The binder covered a mostly helical face of citrate lyase subunit gamma from Acidaminococcaceae, where exposed aromatic side chains and small alanines lay beside a run of charged residues.

Target sequence: MEFTDKMVTAGSNAKHDLLLRLELGGTTREIEVHSKVEKKFGDAIRADVNQVLDEYQIQGAKVEVEDLGAWDFAILARTETAVKRALKKEEAAK

The starting design was a 78-residue minibinder: MSEEDKKELLKLLEEMKKKAKKLPNEDIREEALDAIDAMIRFVLNGGESFKRGDYNPKEIVEAIKYFLSGYFKDYLPK

Predicted complex (target, then binder):
């Protein structure tokens, strides 16, 4: 997944965490999941990311998730932090 | 998750939230508070969004404590 200098990150590759890359923009959501458990939990991971995007009324974003076993709460937390960082970055660029 | 487990986790999370508000770096403070608020919502919701029939409540407690240790290594109970 290709990002520009507008990209933000949240989280880490530590146990039970995830590294999330996010860039706001456009009218569509592109969520790419890299996880050893993607076949089993990939839809749940995407649902968590989409839940946060819905809460912040984000129409379009590129999201890349690097996961080594993150729980639901971690995915929600890191997505929220990334969205907040991206929104702050947009405000600063105005 | 049992009601007793919920009460214990919520008590820990509220204590850690108070400590997180005192973190000096704004970016780290915001990230920790977002994580703690997400954990509180997750616990209050009983972990329902991840119930796939293979959840172990002990693993949930371990994951929360491990996650918090990234911010509060010297302040967590053993």
């Amino acid at each position: 997944m290709e990002f520009t200098d507008k990209m933000v990150t949240a989280g880490s590759n530590a146990k039970h965490d995830l590294l999330l890359r996010l860039e706001l923009g456009g009218t569509t959501r592109e969520i790419e999941v890299h996880s050893k458990v993607e076949k089993k939990f990939g839809d749940a991971i995407r649902a968590d990311v989409n839940q946060v995007l819905d809460e912040y009324q984000i129409q379009g974003a590129k999201v890349e998730v690097e996961d080594l076993g993150a729980w639901d709460f971690a995915i929600l937390a890191r997505t929220e932090t990334a969205v907040k960082r991206a929104l702050k970055k947009e405000e600063a660029a105005k | 998750m049992s009601e007793e487990d919920k009460k214990e986790l919520l008590k820990l999370l509220e204590e850690m939230k108070k400590k997180a508000k005192k973190l000096p770096n704004e970016d780290i403070r915001e990230e920790a508070l977002d994580a703690i608020d997400a954990m509180i919502r997750f616990v209050l919701n009983g972990g329902e969004s991840f119930k796939r029939g293979d959840y172990n409540p002990k693993e949930i407690v371990e994951a929360i404590k491990y996650f918090l240790s990234g911010y509060f290594k010297d302040y967590l109970p053993k």

Every structure and binding effect described here came from computation, not measurement. Each trial altered the parent sequence, meaning the best design up to that point.

Trial 1 combined E31L, M39R and F42L in the binder's second helix. E31 had formed salt bridges with target R78 and R85, M39 had touched target F73, and F42 had touched target D72 and F73. The variant was predicted to engage the target far less strongly than the parent and was dropped. No reliable pose emerged. Lost charge pairing or a charge beside an aromatic ring could have contributed, but the replacements could not be separated.

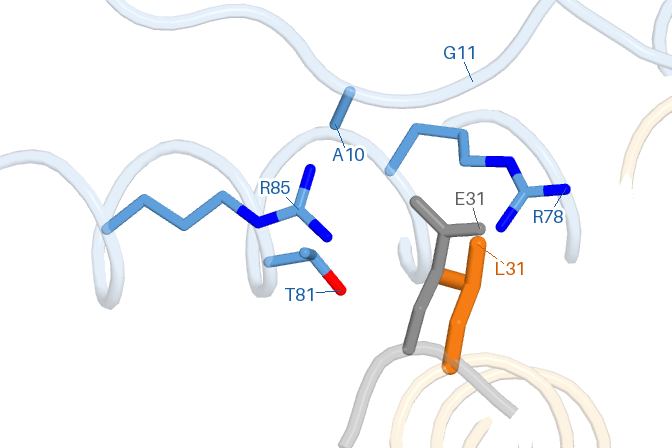
E31L laid onto the earlier pose near target R78, T81 and R85, with the old side chain gray, the new one orange and target residues blue. Dashes in these pictures mark polar contacts in a single prediction; the description keeps to bonds found in a majority of the models.

Trial 2 made R52L, at a binder loop residue that had rested on target F41. The replacement barely altered predicted binding, so the parent stayed. Leucine met target W71 instead, perhaps trading one modest contact for another.

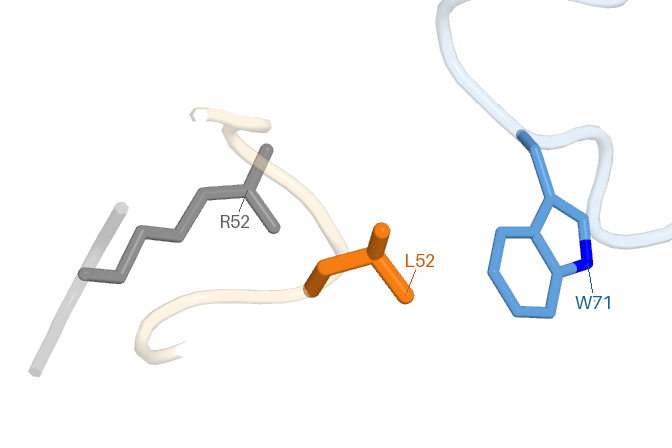
R52L beside target W71, with the old binder laid onto the new pose.

In trial 3, A38G removed a second-helix methyl group that had sat against target A77. The binder lost predicted affinity, and the replacement was discarded. Glycine only grazed target F73 and L76, probably leaving a gap and making the helix less stable.

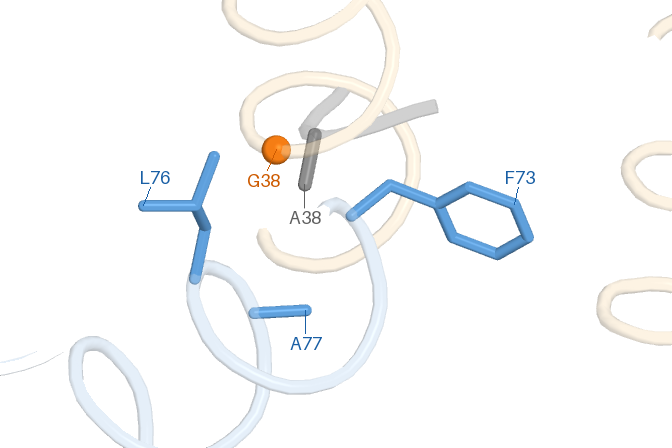
A38G near target F73, L76 and A77.

Trial 4 brought together F50H, E62A and Y66K. In the binder's loop, F50 had touched target D72; in its third helix, E62 had no steady partner and Y66 lay against target K15 and H16. The variant was predicted to bind about as strongly as the parent, which stayed. H50 met target A44 and hydrogen-bonded to D48, while A62 and K66 made no lasting contact. Gains and losses may have cancelled.

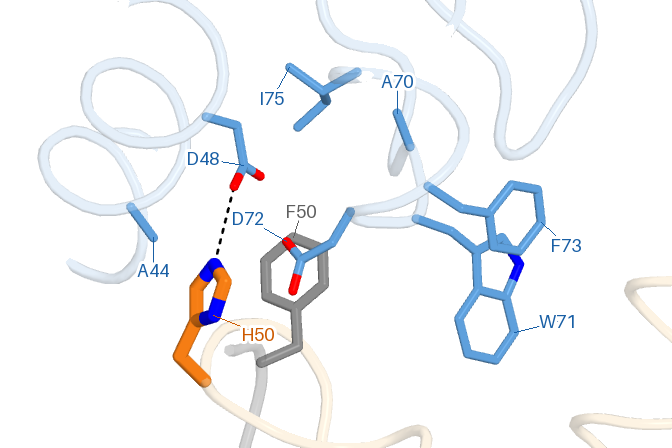
F50H near target A44, D48 and D72.

Trial 5 tried A35L, where the second-helix alanine had barely reached target A77 and R78. The replacement boosted predicted binding, and the variant became the parent sequence. Leucine packed against target F73 and A77. It likely filled spare room with hydrophobic surface, outweighing a few contacts lost along the binder's third helix.

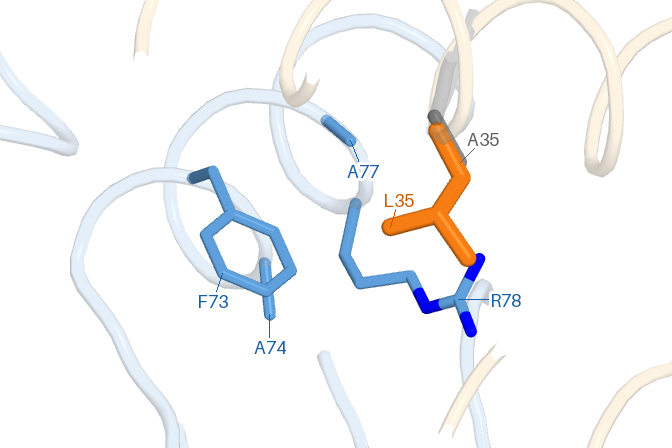
A35L among target F73, A74, A77 and R78.

Trial 6 neutralized a charge with E31Q. In the new parent, E31 had touched target R78 and T81, paired with R85 and hydrogen-bonded to the G11 backbone. Predicted affinity stayed level, and the replacement was not adopted. Glutamine kept the backbone bond and still touched target R85, suggesting that the charge was dispensable.

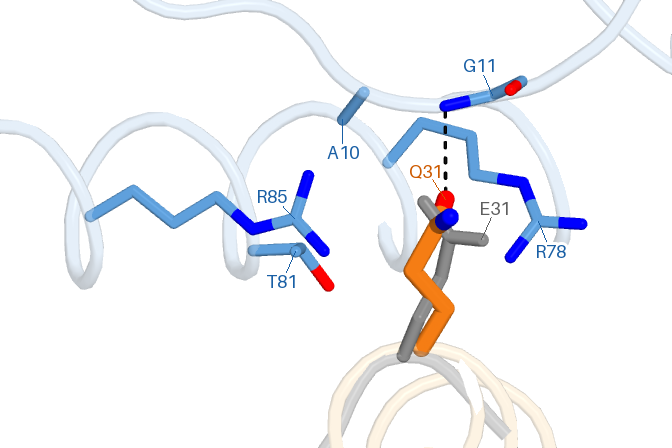
E31Q near target G11, R78, T81 and R85.

Trial 7 combined E31P, I40R and K51E. E31 had the contacts just described, I40 had no steady ones, and loop residue K51 had touched target F41 and hydrogen-bonded to the A70 backbone. The variant was predicted to engage the target less strongly and was set aside. Proline barely reached the target, R40 found no partner, and E51 kept only the contact with target F41. Lost hydrogen bonds or proline's strain on a helix were plausible causes, though neither was isolated.

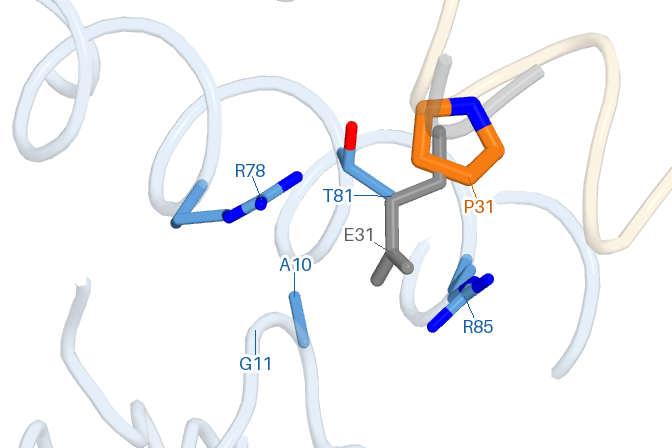
E31P near target G11, R78, T81 and R85.

Trial 8 made F50L. The ring had by now settled against target A44, I45, D48, D72 and I75. The replacement left predicted binding essentially unchanged, and the parent stayed. Leucine retained only a backbone hydrogen bond to target D72, so the ring's packing apparently added little.

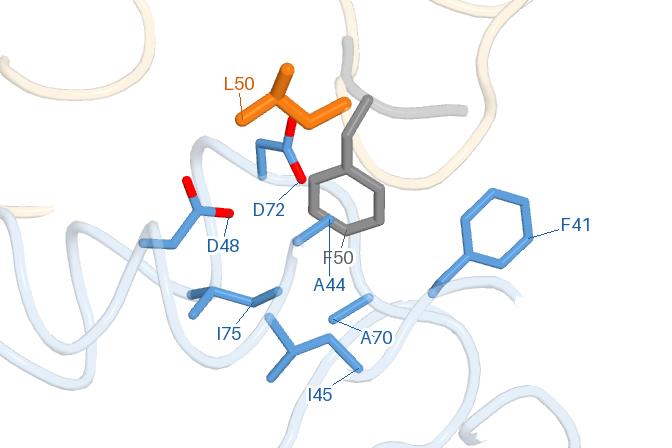
F50L near target A44, I45, D48, D72 and I75.

Trial 9 tested E59Q, at a third-helix residue that had only brushed target W71. Predicted affinity matched that of the parent, which was retained. Glutamine brushed the same ring, probably too lightly for charge to matter.

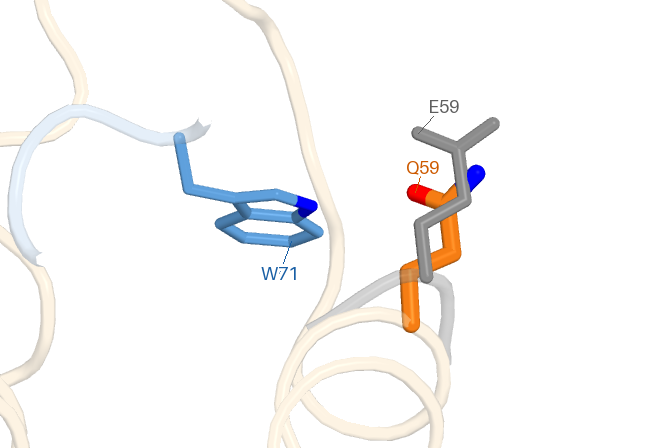
E59Q beside target W71.

In trial 10, E48M changed a binder loop residue with no steady target contact. The variant was predicted to bind about as well as the parent and was not kept. Methionine found no partner either, consistent with a position outside the interface.

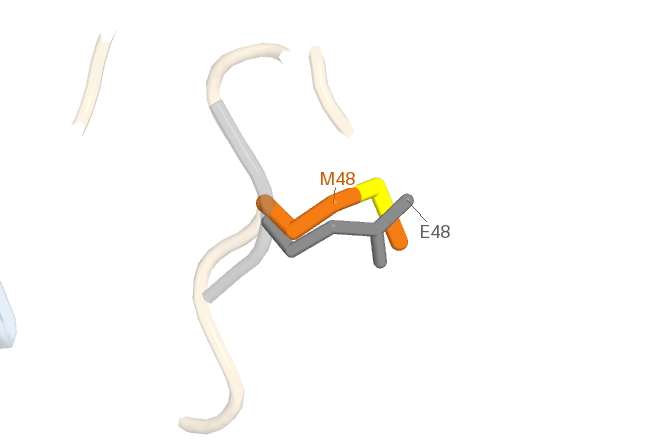
E48M, with no target residue close enough to be drawn.

Trial 11, F50Y, added a hydroxyl to the ring lying between target A44 and D72. The replacement made little difference to predicted binding, so the parent stayed. Tyrosine touched target F41, A44 and D72 and hydrogen-bonded to D48, a bond that may only have repaid the cost of shedding water.

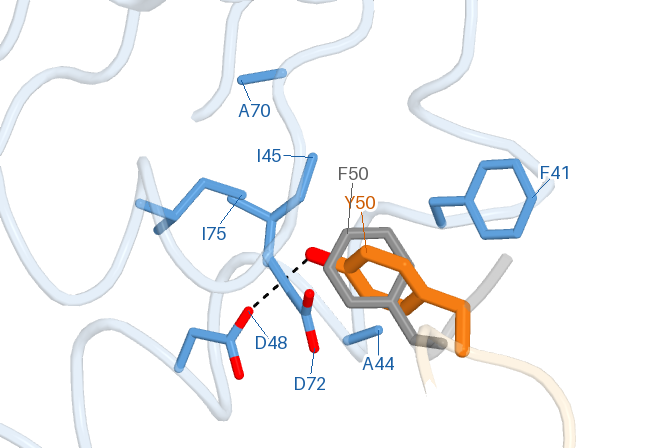
F50Y near target F41, A44, D48 and D72.

Trial 12 combined M39Y, F42L and Y66F. M39 had touched target F73, F42 both W71 and F73, and Y66 target H16. The binder suffered a large loss in predicted affinity, and the set was dropped. Y39 still reached target F73, but L42 and F66 had no stable contacts, and binder I60 left target W71. Disrupted packing around the two target rings seemed likely, though no single replacement could be blamed.

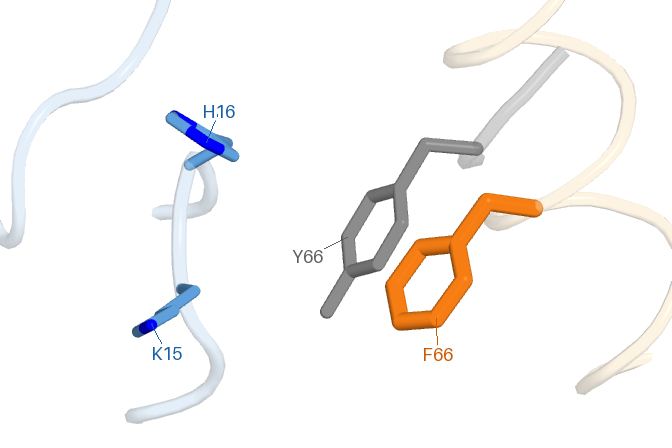
Y66F near target K15 and H16.

Trial 13 made F42I alone, at the second-helix ring that had spanned target W71 and F73. The variant was predicted to engage the target less strongly and was discarded. Isoleucine reached only target F73, and binder I60 again lost target W71. Despite new contacts elsewhere, a shorter, branched side chain apparently could not stand in for the flat ring.

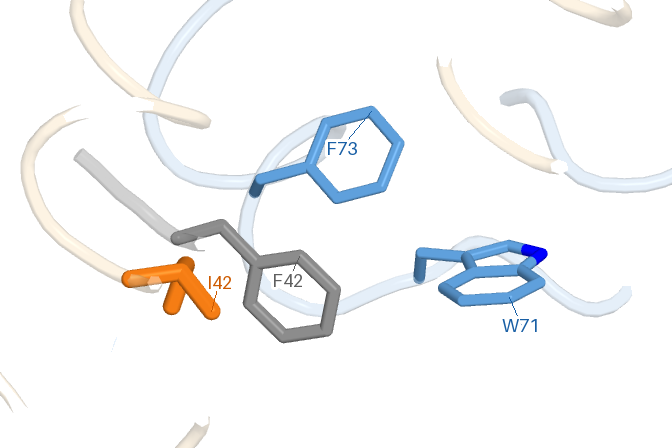
F42I beside target W71 and F73.

Trial 14 joined F50Y, Y66F and F67H. F50 had lain between target A44 and D72, Y66 on target H16, and F67 on target H16, D17 and F73. Together the replacements improved predicted binding, and all three entered the parent sequence. Y50 hydrogen-bonded to the target's A70 backbone, and F66 touched target K15 and H16. H67 kept the old ring's partners and added a hydrogen bond to the target's H16 backbone, which phenylalanine's side chain could not make. Since F50Y alone had been neutral, the third-helix pair was the likelier source, though this remained an inference.

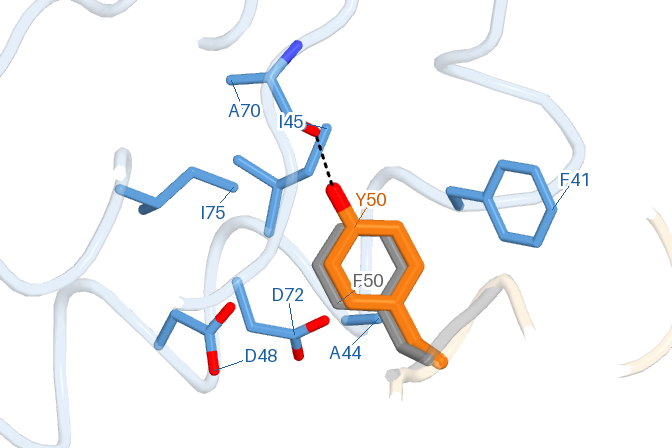
F50Y near target F41, A44, A70, D72 and I75.

Trial 15 tried M39Q, where methionine had packed against target F73. Predicted affinity fell, and the parent stayed. Glutamine reached the same ring, but its polar amide was probably a poorer match than methionine's greasy chain.

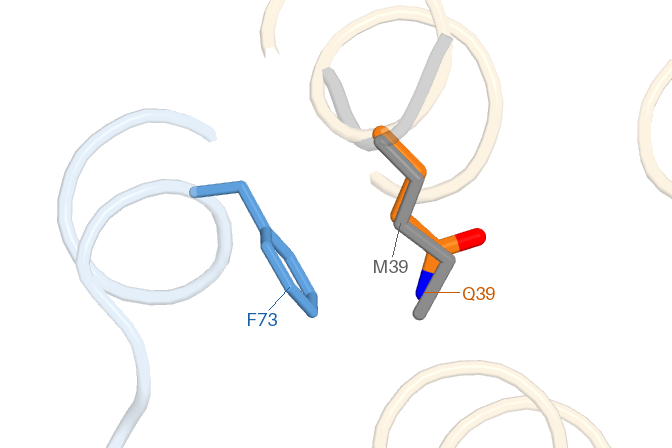
M39Q beside target F73.

Trial 16 combined Y50F, R52Y and F66Y. Y50 had bonded to the target's A70 backbone, R52 no longer had a steady partner, and F66 had touched target K15 and H16. The variant was predicted to bind far less strongly and was dropped. F50 lost that bond but still packed broadly, Y66 kept its partners, and Y52 grazed target G69. Binder A63 and I64 lost target H16 and F73, respectively, hinting at a shifted fit.

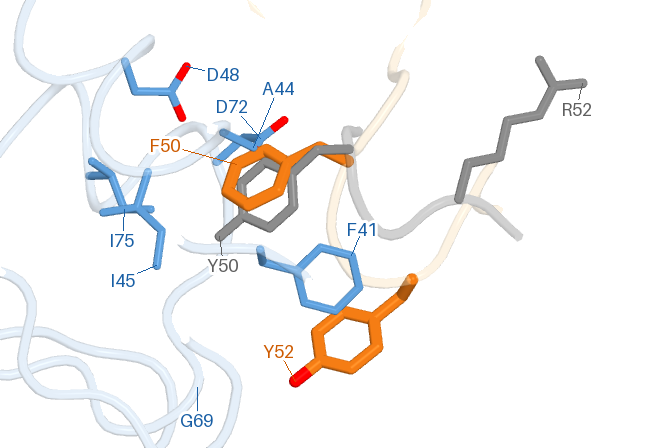
Y50F and R52Y near target F41, A44, G69 and D72.

Trial 17 made Y50F alone, removing the hydroxyl from a ring that had touched target F41, A44, D72 and I75. The replacement hardly altered predicted binding, and the parent kept its tyrosine. Phenylalanine held only target A44, again suggesting a tolerant position.

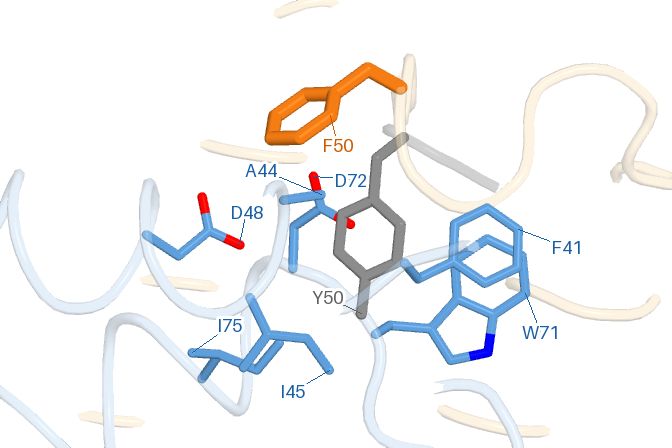
Y50F near target F41, A44, D72 and I75.

Trial 18 grouped D27E, R52Y and F66Y. The backbone of second-helix D27 had bonded to target R85, R52 had been free, and F66 had rested on target K15 and H16. Predicted affinity dropped sharply, and the set was discarded. E27 and Y66 preserved those contacts, while Y52 hydrogen-bonded to the target's G69 backbone. Binder I60, A63 and I64 each lost a contact, possibly because the third helix moved.

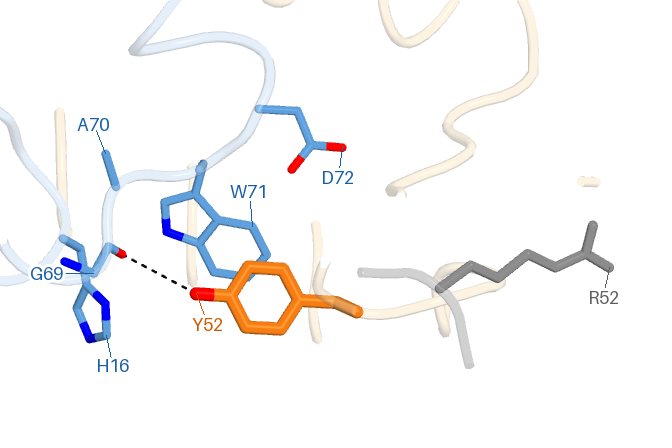
R52Y near target G69, A70 and W71.

Trial 19 tested R52Y by itself, replacing the loop arginine that had no steady contact. The variant was predicted to engage the target far less strongly, so the parent stood. Tyrosine bonded to the target's G69 backbone and touched W71, while binder A63 and I64 again lost target H16 and F73. This replacement could therefore account for the losses in trials 16 and 18. Leucine had been tolerated in an earlier parent, so the bulkier ring may have disturbed the fit, though the contacts alone did not explain so large a drop.

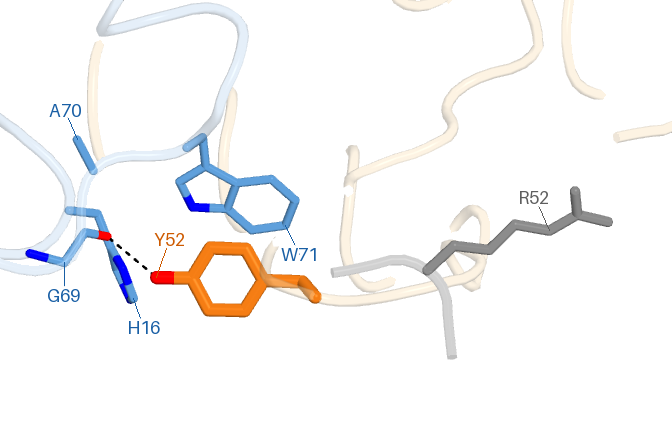
R52Y near target G69 and W71, with the old binder laid onto the new pose.

The best design was the variant from trial 14, carrying A35L, F50Y, Y66F and F67H. It had a confidently modelled interface and was predicted to bind far better than the starting design.

Final sequence: MSEEDKKELLKLLEEMKKKAKKLPNEDIREEALDLIDAMIRFVLNGGESYKRGDYNPKEIVEAIKFHLSGYFKDYLPK

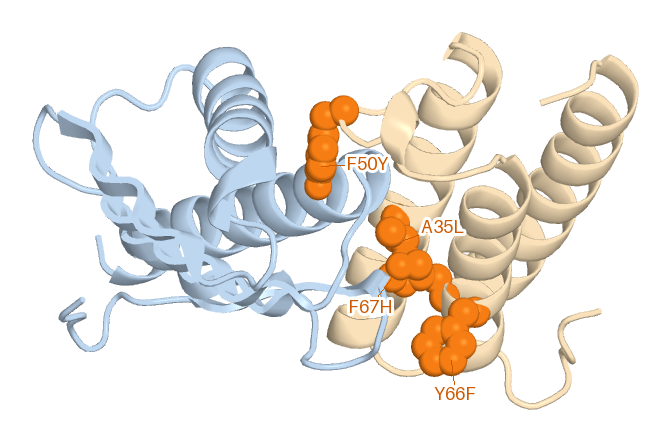
The final complex, with the target pale blue, the binder pale orange and side chains that differ from the start as orange spheres.

The predictions favored close hydrophobic packing around target F73 and A77: leucine at binder position 35, alanine at 38, methionine at 39 and phenylalanine at 42. Beside target K15 and H16, they favored F66 and H67, tested as a pair only alongside Y50. Binder E30, E31, D34 and R41 supplied salt bridges to the target's charged helix, although neutral glutamine served as well at 31. Binder positions 48, 50 and 59 tolerated the replacements tried. The replacements to avoid, on these predictions, were glycine at 38, glutamine at 39, isoleucine at 42 and especially tyrosine at 52, with proline at 31 a less certain risk.